# Fitting a nanobody to the helical face of a bacteriocin immunity protein

The surface that this nanobody covers is a helical face, with adjoining loops, on a bacteriocin immunity protein from Lactobacillaceae. It presents a mixture of aromatic, small polar and charged side chains. All structures and outcomes described here are computed predictions, untested by experiment.

Target sequence: MKNRILIWEELDELISDNSLKNAERELFINARNNLNKGKNEQFVAAHLKSQLSFLSFKTPLSAKAVSFFTELSQVYLGYGRRDNISF

Starting nanobody: QVQLQESGGGLVQAGGSLRLSCAASAAKEDIDIMGWYRQAPGKERAAAAAALMGNGGLAADSVKGRFTISRDNAKNTVYLQMNSLKPEDTAVYYCAAFTLDDGLTRYWGQGTQVTVSS

Co-folded model of the target and the binder:
């Protein structure tokens, strides 16, 4: 769980990072807002991963967004098939 | 080197369903994301849905609630379940795959036609 705490602090630092694309920053801000509303961290992480996946499909992600996405995927492992998140 | 094989397209009545499949023949470490683009007549190719390995996916707003993407990591296969089909869903659907390291290099399927009659 300590790695999960550190990743959300890293997300907060990235929100202010000028090298992020606006679309990436908006996703990170939304994730932080959901955490602040008390939504389940595993759900917030799964939703953010899905959003980053779709965004990356539309356009290449910035290097820092790729690094964060990779780390997020390691800290919050998927289900191996499909998750139950409705969009 | 990734080769993608699409299947499941065809002609269907409005309100019907189709399930597209795309199998990748690549080494597992070469593919982070698989998904579907579609290209309607006279329009540019647009992302329809995408999924990360080992995670759920996201579909475009225009098809949310009707299309569901899923992935079988053991078979390197992505599925697009299309329900409540409408004539505006008529398009060539392309499977695509790539790694996060190189978002510019995309492997493409040949495309499969989906035609929805009214």

Residues are numbered sequentially along each chain, without an antibody numbering scheme. Each trial makes one or two swaps in the best design so far. At first this is the starting nanobody, which cannot be placed reliably on the target.

## CDR2 and its surroundings

In trial 1, L52F/N55H is predicted to be roughly binding-neutral. In the variant, F52 rests against target K49, F69 and S73, while H55 lies against target A46, K49 and Y79. Both CDR2 rings thus find a surface to cover, but these contacts bring no clear advantage, and the starting design is kept.

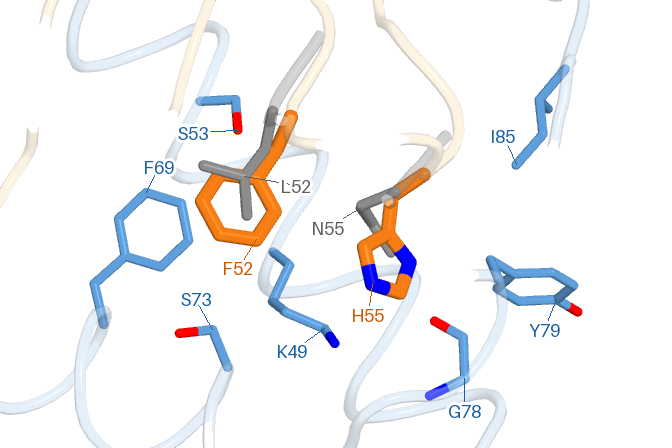
L52F/N55H near target K49, F69, S73 and Y79, with old side chains in gray, new ones in orange and target residues in blue. Only one of the repeated predictions is pictured each time, with dashes for its possible hydrogen bonds; the discussion ignores those that don't recur across predictions.

When it comes to G35T/L58V, in trial 2, predicted binding gets worse. The swaps put a branched side chain in place of a CDR1 glycine and shorten a CDR2 leucine. Neither design has a dependable placement, so contacts cannot explain the loss. The pair is dropped.

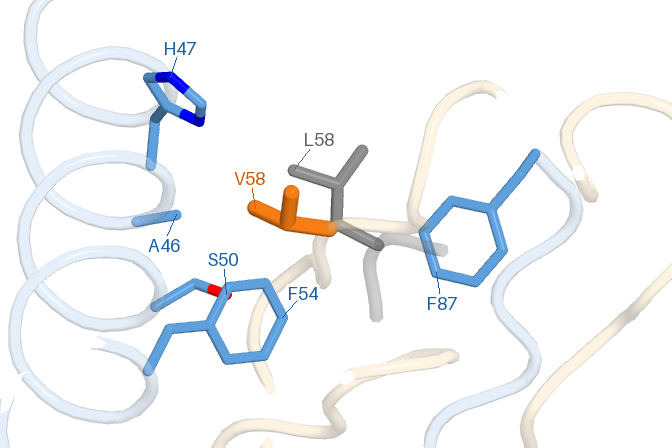
L58V near target S50 and F54, with the old binder laid onto the new pose.

## The three loops on the helical face

The G103T change in trial 3 seems to help predicted binding. The nanobody now takes a defined position, with T103 of CDR3 against target V66. Threonine offers a methyl group suited to a valine neighbour and restricts the backbone more than glycine does, and either property could contribute. The G103T variant becomes the best design so far.

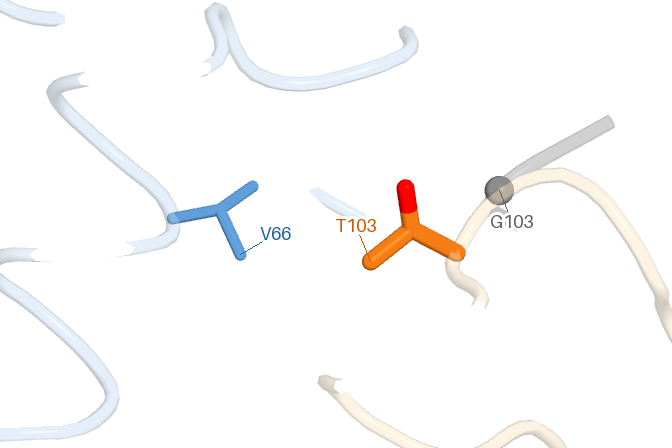
G103T beside target V66.

As far as modelled binding goes, M34Y/A59Y in trial 4 is highly detrimental. Beforehand, M34 in CDR1 only grazes target F57, as A59 in CDR2 does target F54. With tyrosines at both positions, the complex is no longer well defined. A light contact need not mean there is room for a large ring, although the harm cannot be assigned to either swap alone. Neither is kept.

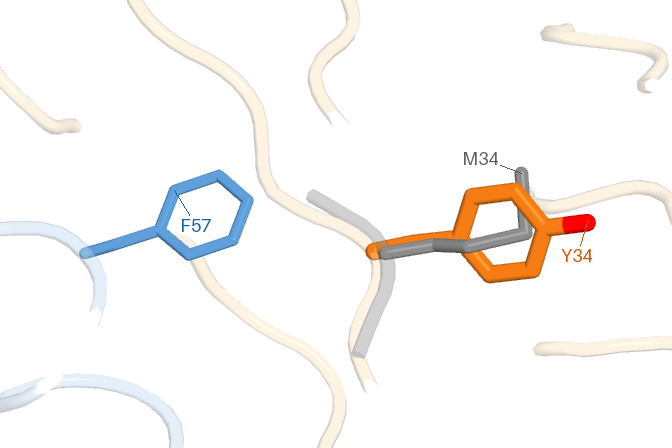
M34Y near target F57, with the variant laid onto the earlier design's pose.

The N55S/L104Q mutation in trial 5 compromises predicted affinity. Binder N55 lies against target A46 and K49 and forms hydrogen bonds to the A46 backbone and to S50, whereas the shorter serine merely brushes K49. In CDR3, neither leucine nor glutamine at 104 touches the target consistently. The lost asparagine contacts are a possible cause, but an effect of Q104 on its own loop cannot be excluded. Both swaps are discarded.

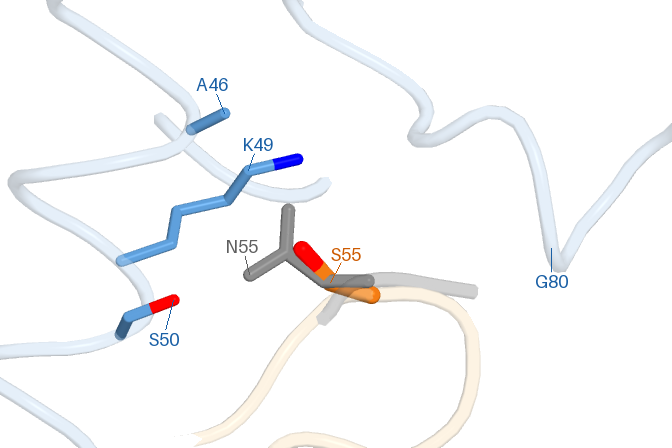
N55S among target A46, K49, S50 and G80.

Under G56S/L100E, in trial 6, the computed affinity moves sharply downward. The backbone of G56 in CDR2 donates or accepts a hydrogen bond with target S50, and L100 in CDR3 leans on target F69, but the variant has no reliable placement. A carboxylate is a poor substitute for leucine against a phenyl ring, and serine may disturb a turn that suits glycine. Either could be responsible, and the design stays unchanged.

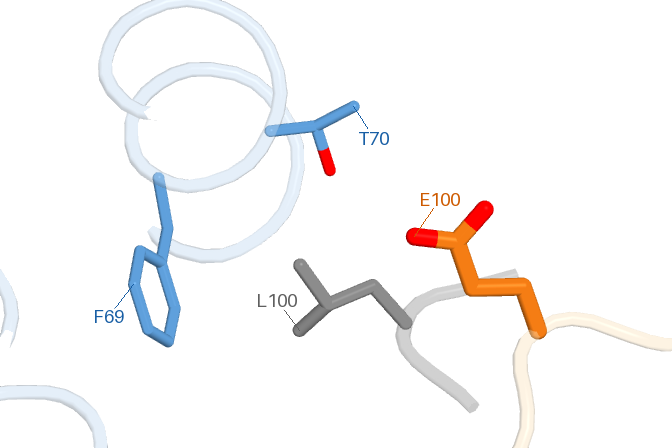
L100E near target F69 and T70, with the variant laid onto the earlier design's pose.

## CDR1 and CDR3 around target F57

In trial 7, I33V/F98V is a predicted loss for binding. I33 in CDR1 touches target S53, F57 and F69, while F98 in CDR3 also meets F57. With both reduced to valine, the position of the nanobody becomes uncertain. Trimming two neighbours of the same aromatic ring may leave it poorly covered, though the trial does not separate their effects. The pair is set aside.

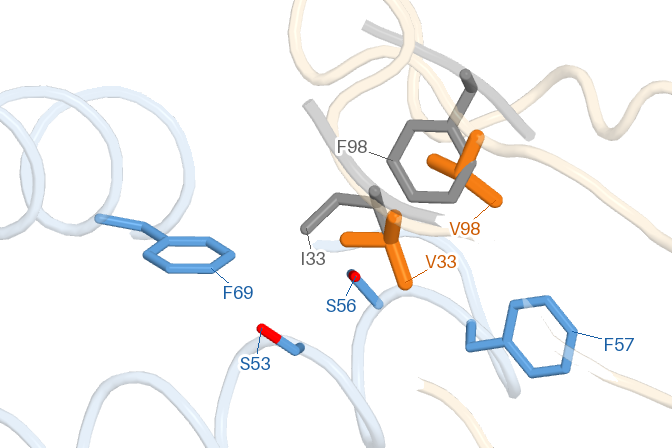
I33V/F98V around target S53, S56, F57 and F69.

With D32V, in trial 8, modelled binding gets much worse. D32 in CDR1 has no persistent contact with the target, yet replacing it leaves the complex unresolved. The contacts do not explain this result, and the aspartate stays.

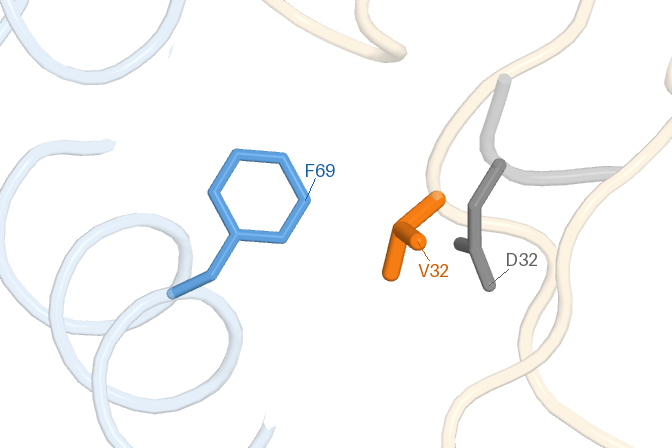
D32V near target F69.

The R106Y change in trial 9 seems to hurt predicted binding badly. R106 in CDR3 forms a hydrogen bond to the backbone of target S56, and the tyrosine variant cannot be placed with confidence. Arginine carries its hydrogen-bond donors on a long, flexible chain, a reach that a rigid phenol probably cannot reproduce. The arginine is retained.

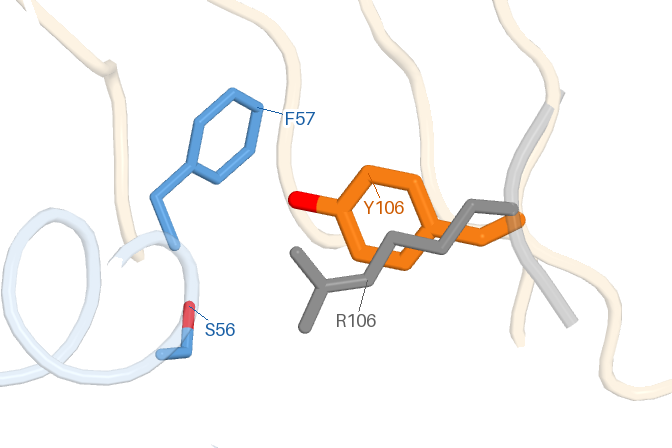
R106Y near target S56 and F57, with the variant laid onto the earlier design's pose.

For expected binding, T103S/R106H in trial 10 is strongly detrimental. Serine lacks the methyl group that T103 can present to target V66, and histidine may be too short to reach the backbone of target S56. The complex again loses its definition. This agrees with the earlier single swaps at these positions, without showing which matters more here. The best design so far still carries only G103T.

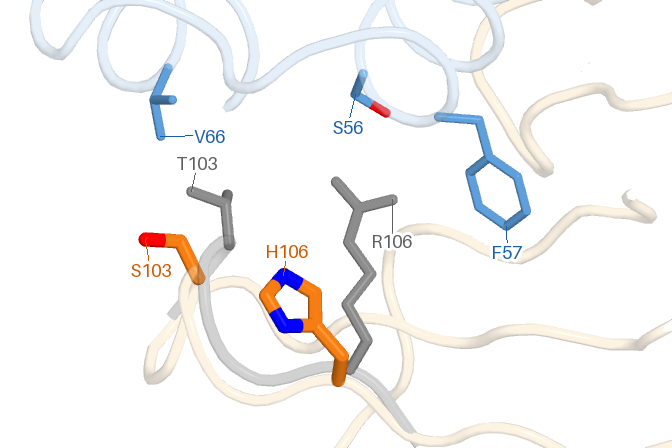
T103S/R106H near target S56, F57 and V66, with the variant laid onto the earlier design's pose.

## Around target K49, F54 and F69

The G54Q mutation in trial 11 leaves predicted affinity about where it was. G54 in CDR2 makes a backbone-to-backbone hydrogen bond with target G80. Q54 instead pairs its backbone with that of target Y79, forms hydrogen bonds to target K49 and the backbones of S73 and G78, and rests on S73. Elsewhere, binder N73 gains contact with target R81, while binder L58 leaves target F54. The new polar bonds may only repay the cost of shedding water and losing a hydrophobic contact. The swap is not adopted.

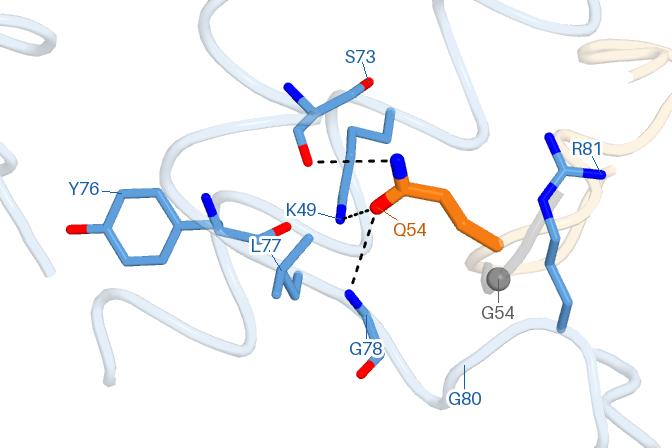
G54Q among target K49, S73, G78, G80 and R81.

Under L58F, in trial 12, the modelled affinity falls steeply. L58 in CDR2 fits against target S50, Q51 and F54, whereas the phenylalanine variant finds no dependable position. Both side chains are hydrophobic, so shape is the likelier problem, as a broad, flat ring may not fit where leucine does. Leucine remains.

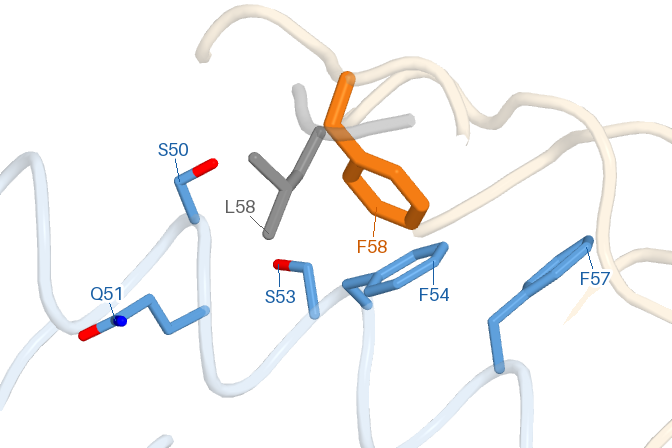
L58F beside target S50, Q51 and F54.

In trial 13, L100T is a large predicted loss for binding. L100 lies on target F69, and with threonine the placement becomes unreliable. This swap isolates the position and introduces no charge, which suggests that the length and nonpolar surface of leucine matter in themselves. It is rejected.

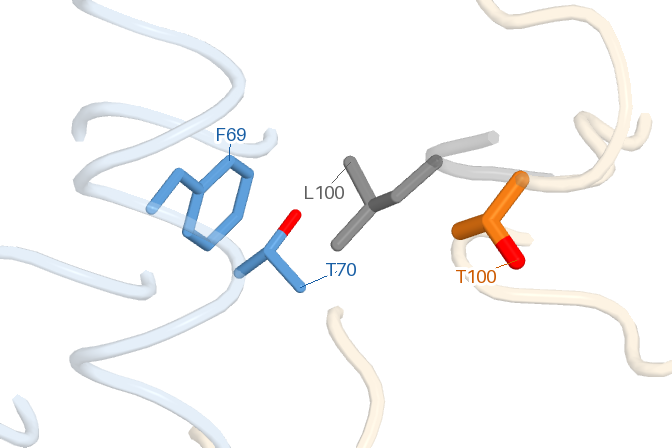
L100T near target F69 and T70, with the variant laid onto the earlier design's pose.

When it comes to L52V/N55L, in trial 14, computed binding gets far worse. L52 reaches target K49 and F69, and N55 bonds to target S50 and the A46 backbone, but the variant yields no trustworthy complex. Valine shortens the reach of position 52, while leucine keeps the bulk at 55 without its polar groups, possibly covering hydrogen-bond partners that it cannot satisfy. Neither swap is carried forward.

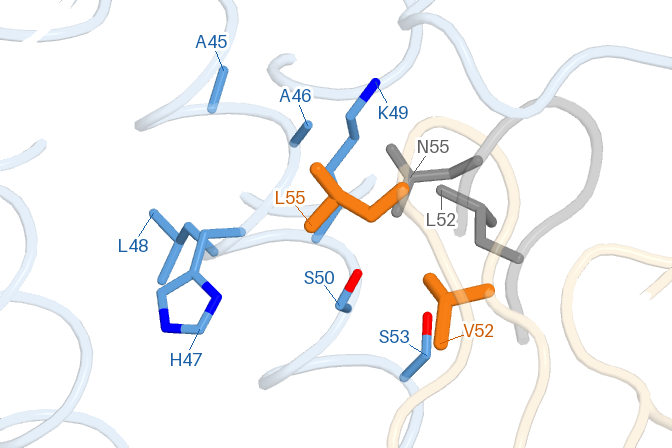
L52V/N55L near target A46, K49, S50 and S53, with the variant laid onto the earlier design's pose.

The L52N/N55G change in trial 15 seems to improve predicted binding. N52 keeps the contact with target K49 but gives up F69. G55 loses the contacts of the asparagine and only skims target Y79, while the backbone of binder G57 gains a hydrogen bond to target S50. The N55 side chain is therefore dispensable in this setting, perhaps because glycine lets the loop settle differently. The two swaps join G103T in the best design so far, and the credit belongs to the pair.

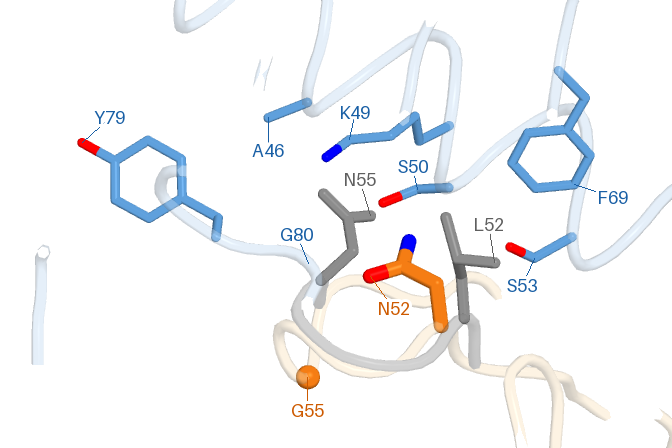
L52N/N55G among target K49, S50, S53, F69 and Y79.

## Loop contacts from target S50 to S73

As far as predicted binding goes, T103V/R106K in trial 16 is severely detrimental. The parent holds T103 against target V66 and R106 at the backbone of target S56, while the variant has no settled placement. Valine keeps the shape of threonine without its hydroxyl, and lysine keeps the charge of arginine without its guanidinium group. Shape at one site and charge at the other appear insufficient, and both swaps are dropped.

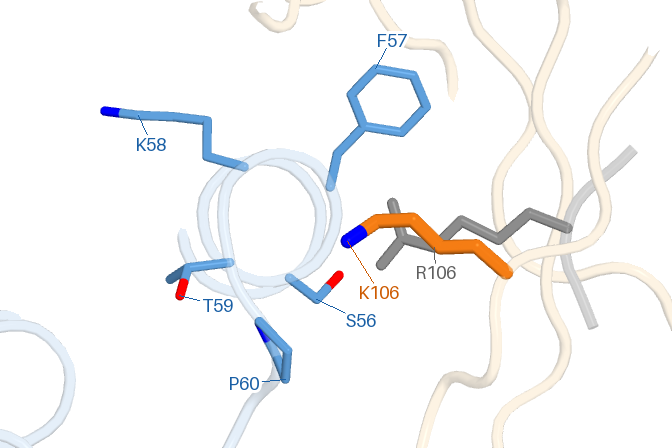
R106K near target S56, F57 and K58.

The D32V/I33V mutation in trial 17 boosts predicted affinity. Where D32 has no lasting contact, V32 meets target F69, and V33 preserves the contacts of isoleucine with target S53, F57 and F69. The nanobody also shifts. Its L100 moves from target F69 to T70 and S73, its G56 takes over from G57 in bonding to target S50, and its A60 leaves target F54.

Both swaps appear in earlier losses, D32V alone and I33V alongside F98V. The smaller residue at 33 may let V32 reach the ring, but CDR2 has also changed since those trials and could contribute. The pair is carried forward.

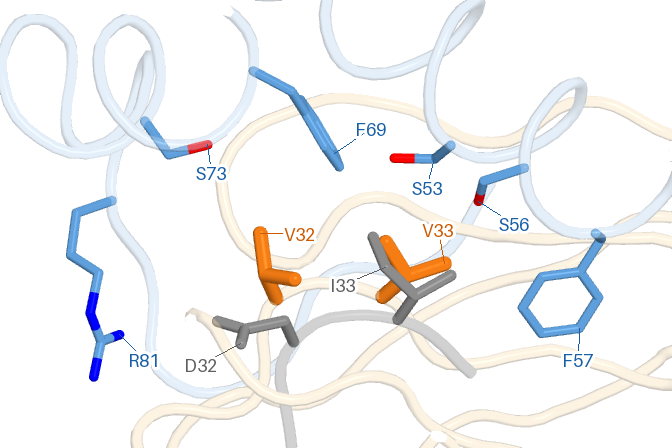
D32V/I33V among target S53, F57, F69 and S73.

Under G56H/D102E, in trial 18, the expected affinity moves far downward. H56 lies against target F54, replacing the backbone bond from G56 to target S50, while either acid at CDR3 position 102 scarcely reaches target V66. The nanobody shifts, and N52 exchanges target K49 for contact with F54 and a hydrogen bond to S50. Binder M53 meets target Y79, but V33 loses target F69 and binder A47 loses target K58. Histidine may be pushing CDR2 out of position, although its effect is not isolated. The pair is rejected.

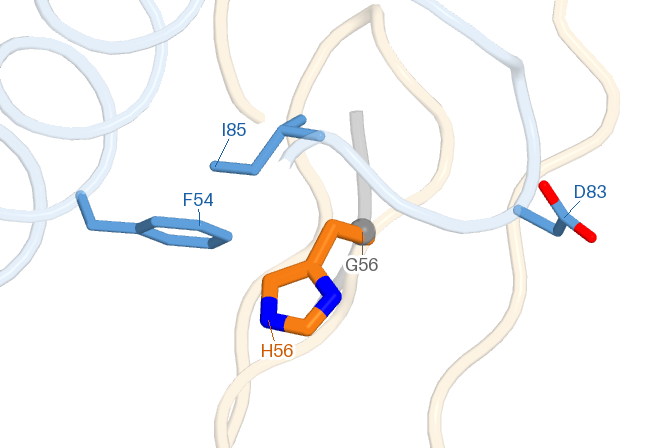
G56H near target F54, D83 and I85, with the old binder laid onto the new pose.

## The interface as a whole

The best design overall comes from trial 17 and carries D32V/I33V/L52N/N55G/G103T. It is predicted to bind far better than the starting nanobody, with a confidently modelled interface.

Final nanobody: QVQLQESGGGLVQAGGSLRLSCAASAAKEDIVVMGWYRQAPGKERAAAAAANMGGGGLAADSVKGRFTISRDNAKNTVYLQMNSLKPEDTAVYYCAAFTLDDTLTRYWGQGTQVTVSS

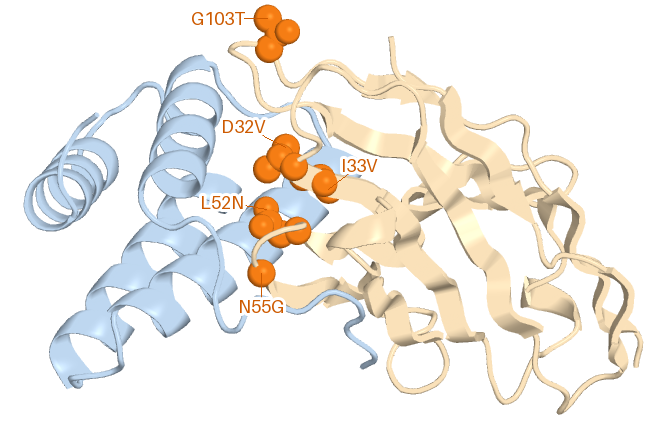
The final complex, with the target in pale blue, the binder in pale orange and side chains that differ from the start as orange spheres.

The predictions favor a binder that covers target F54, F57 and F69 with closely fitted, mostly nonpolar side chains. Target F57 is surrounded by binder V33, Y37, A47, A50, A96 and F98, with Y37 also bonding to its backbone. Target F54 meets binder A47, A50 and L58, and target F69 meets binder V32, V33 and L104. Hydrogen bonds border this patch, running from binder N52 to target S53, from the backbones of binder G56 and D101 to target S50 and T70 respectively, and between the backbones of framework R71 and target I85.

The favored side chains are valines at 32 and 33 together, asparagine at 52 paired with glycine at 55, glycine at 56, leucines at 58 and 100, and threonine at 103. Arginine at 106 is also worth keeping, since every variant lacking it fares much worse, even though its bond to target S56 is not among the final contacts. The predictions disfavor a ring at 58, a short polar residue at 100, tyrosines at 34 and 59 together, and trimming 33 and 98 at once. They also favor judging neighbouring swaps in combination, because added hydrogen bonds need not improve a design, and a swap that harms one version of the binder can be part of a gain in another.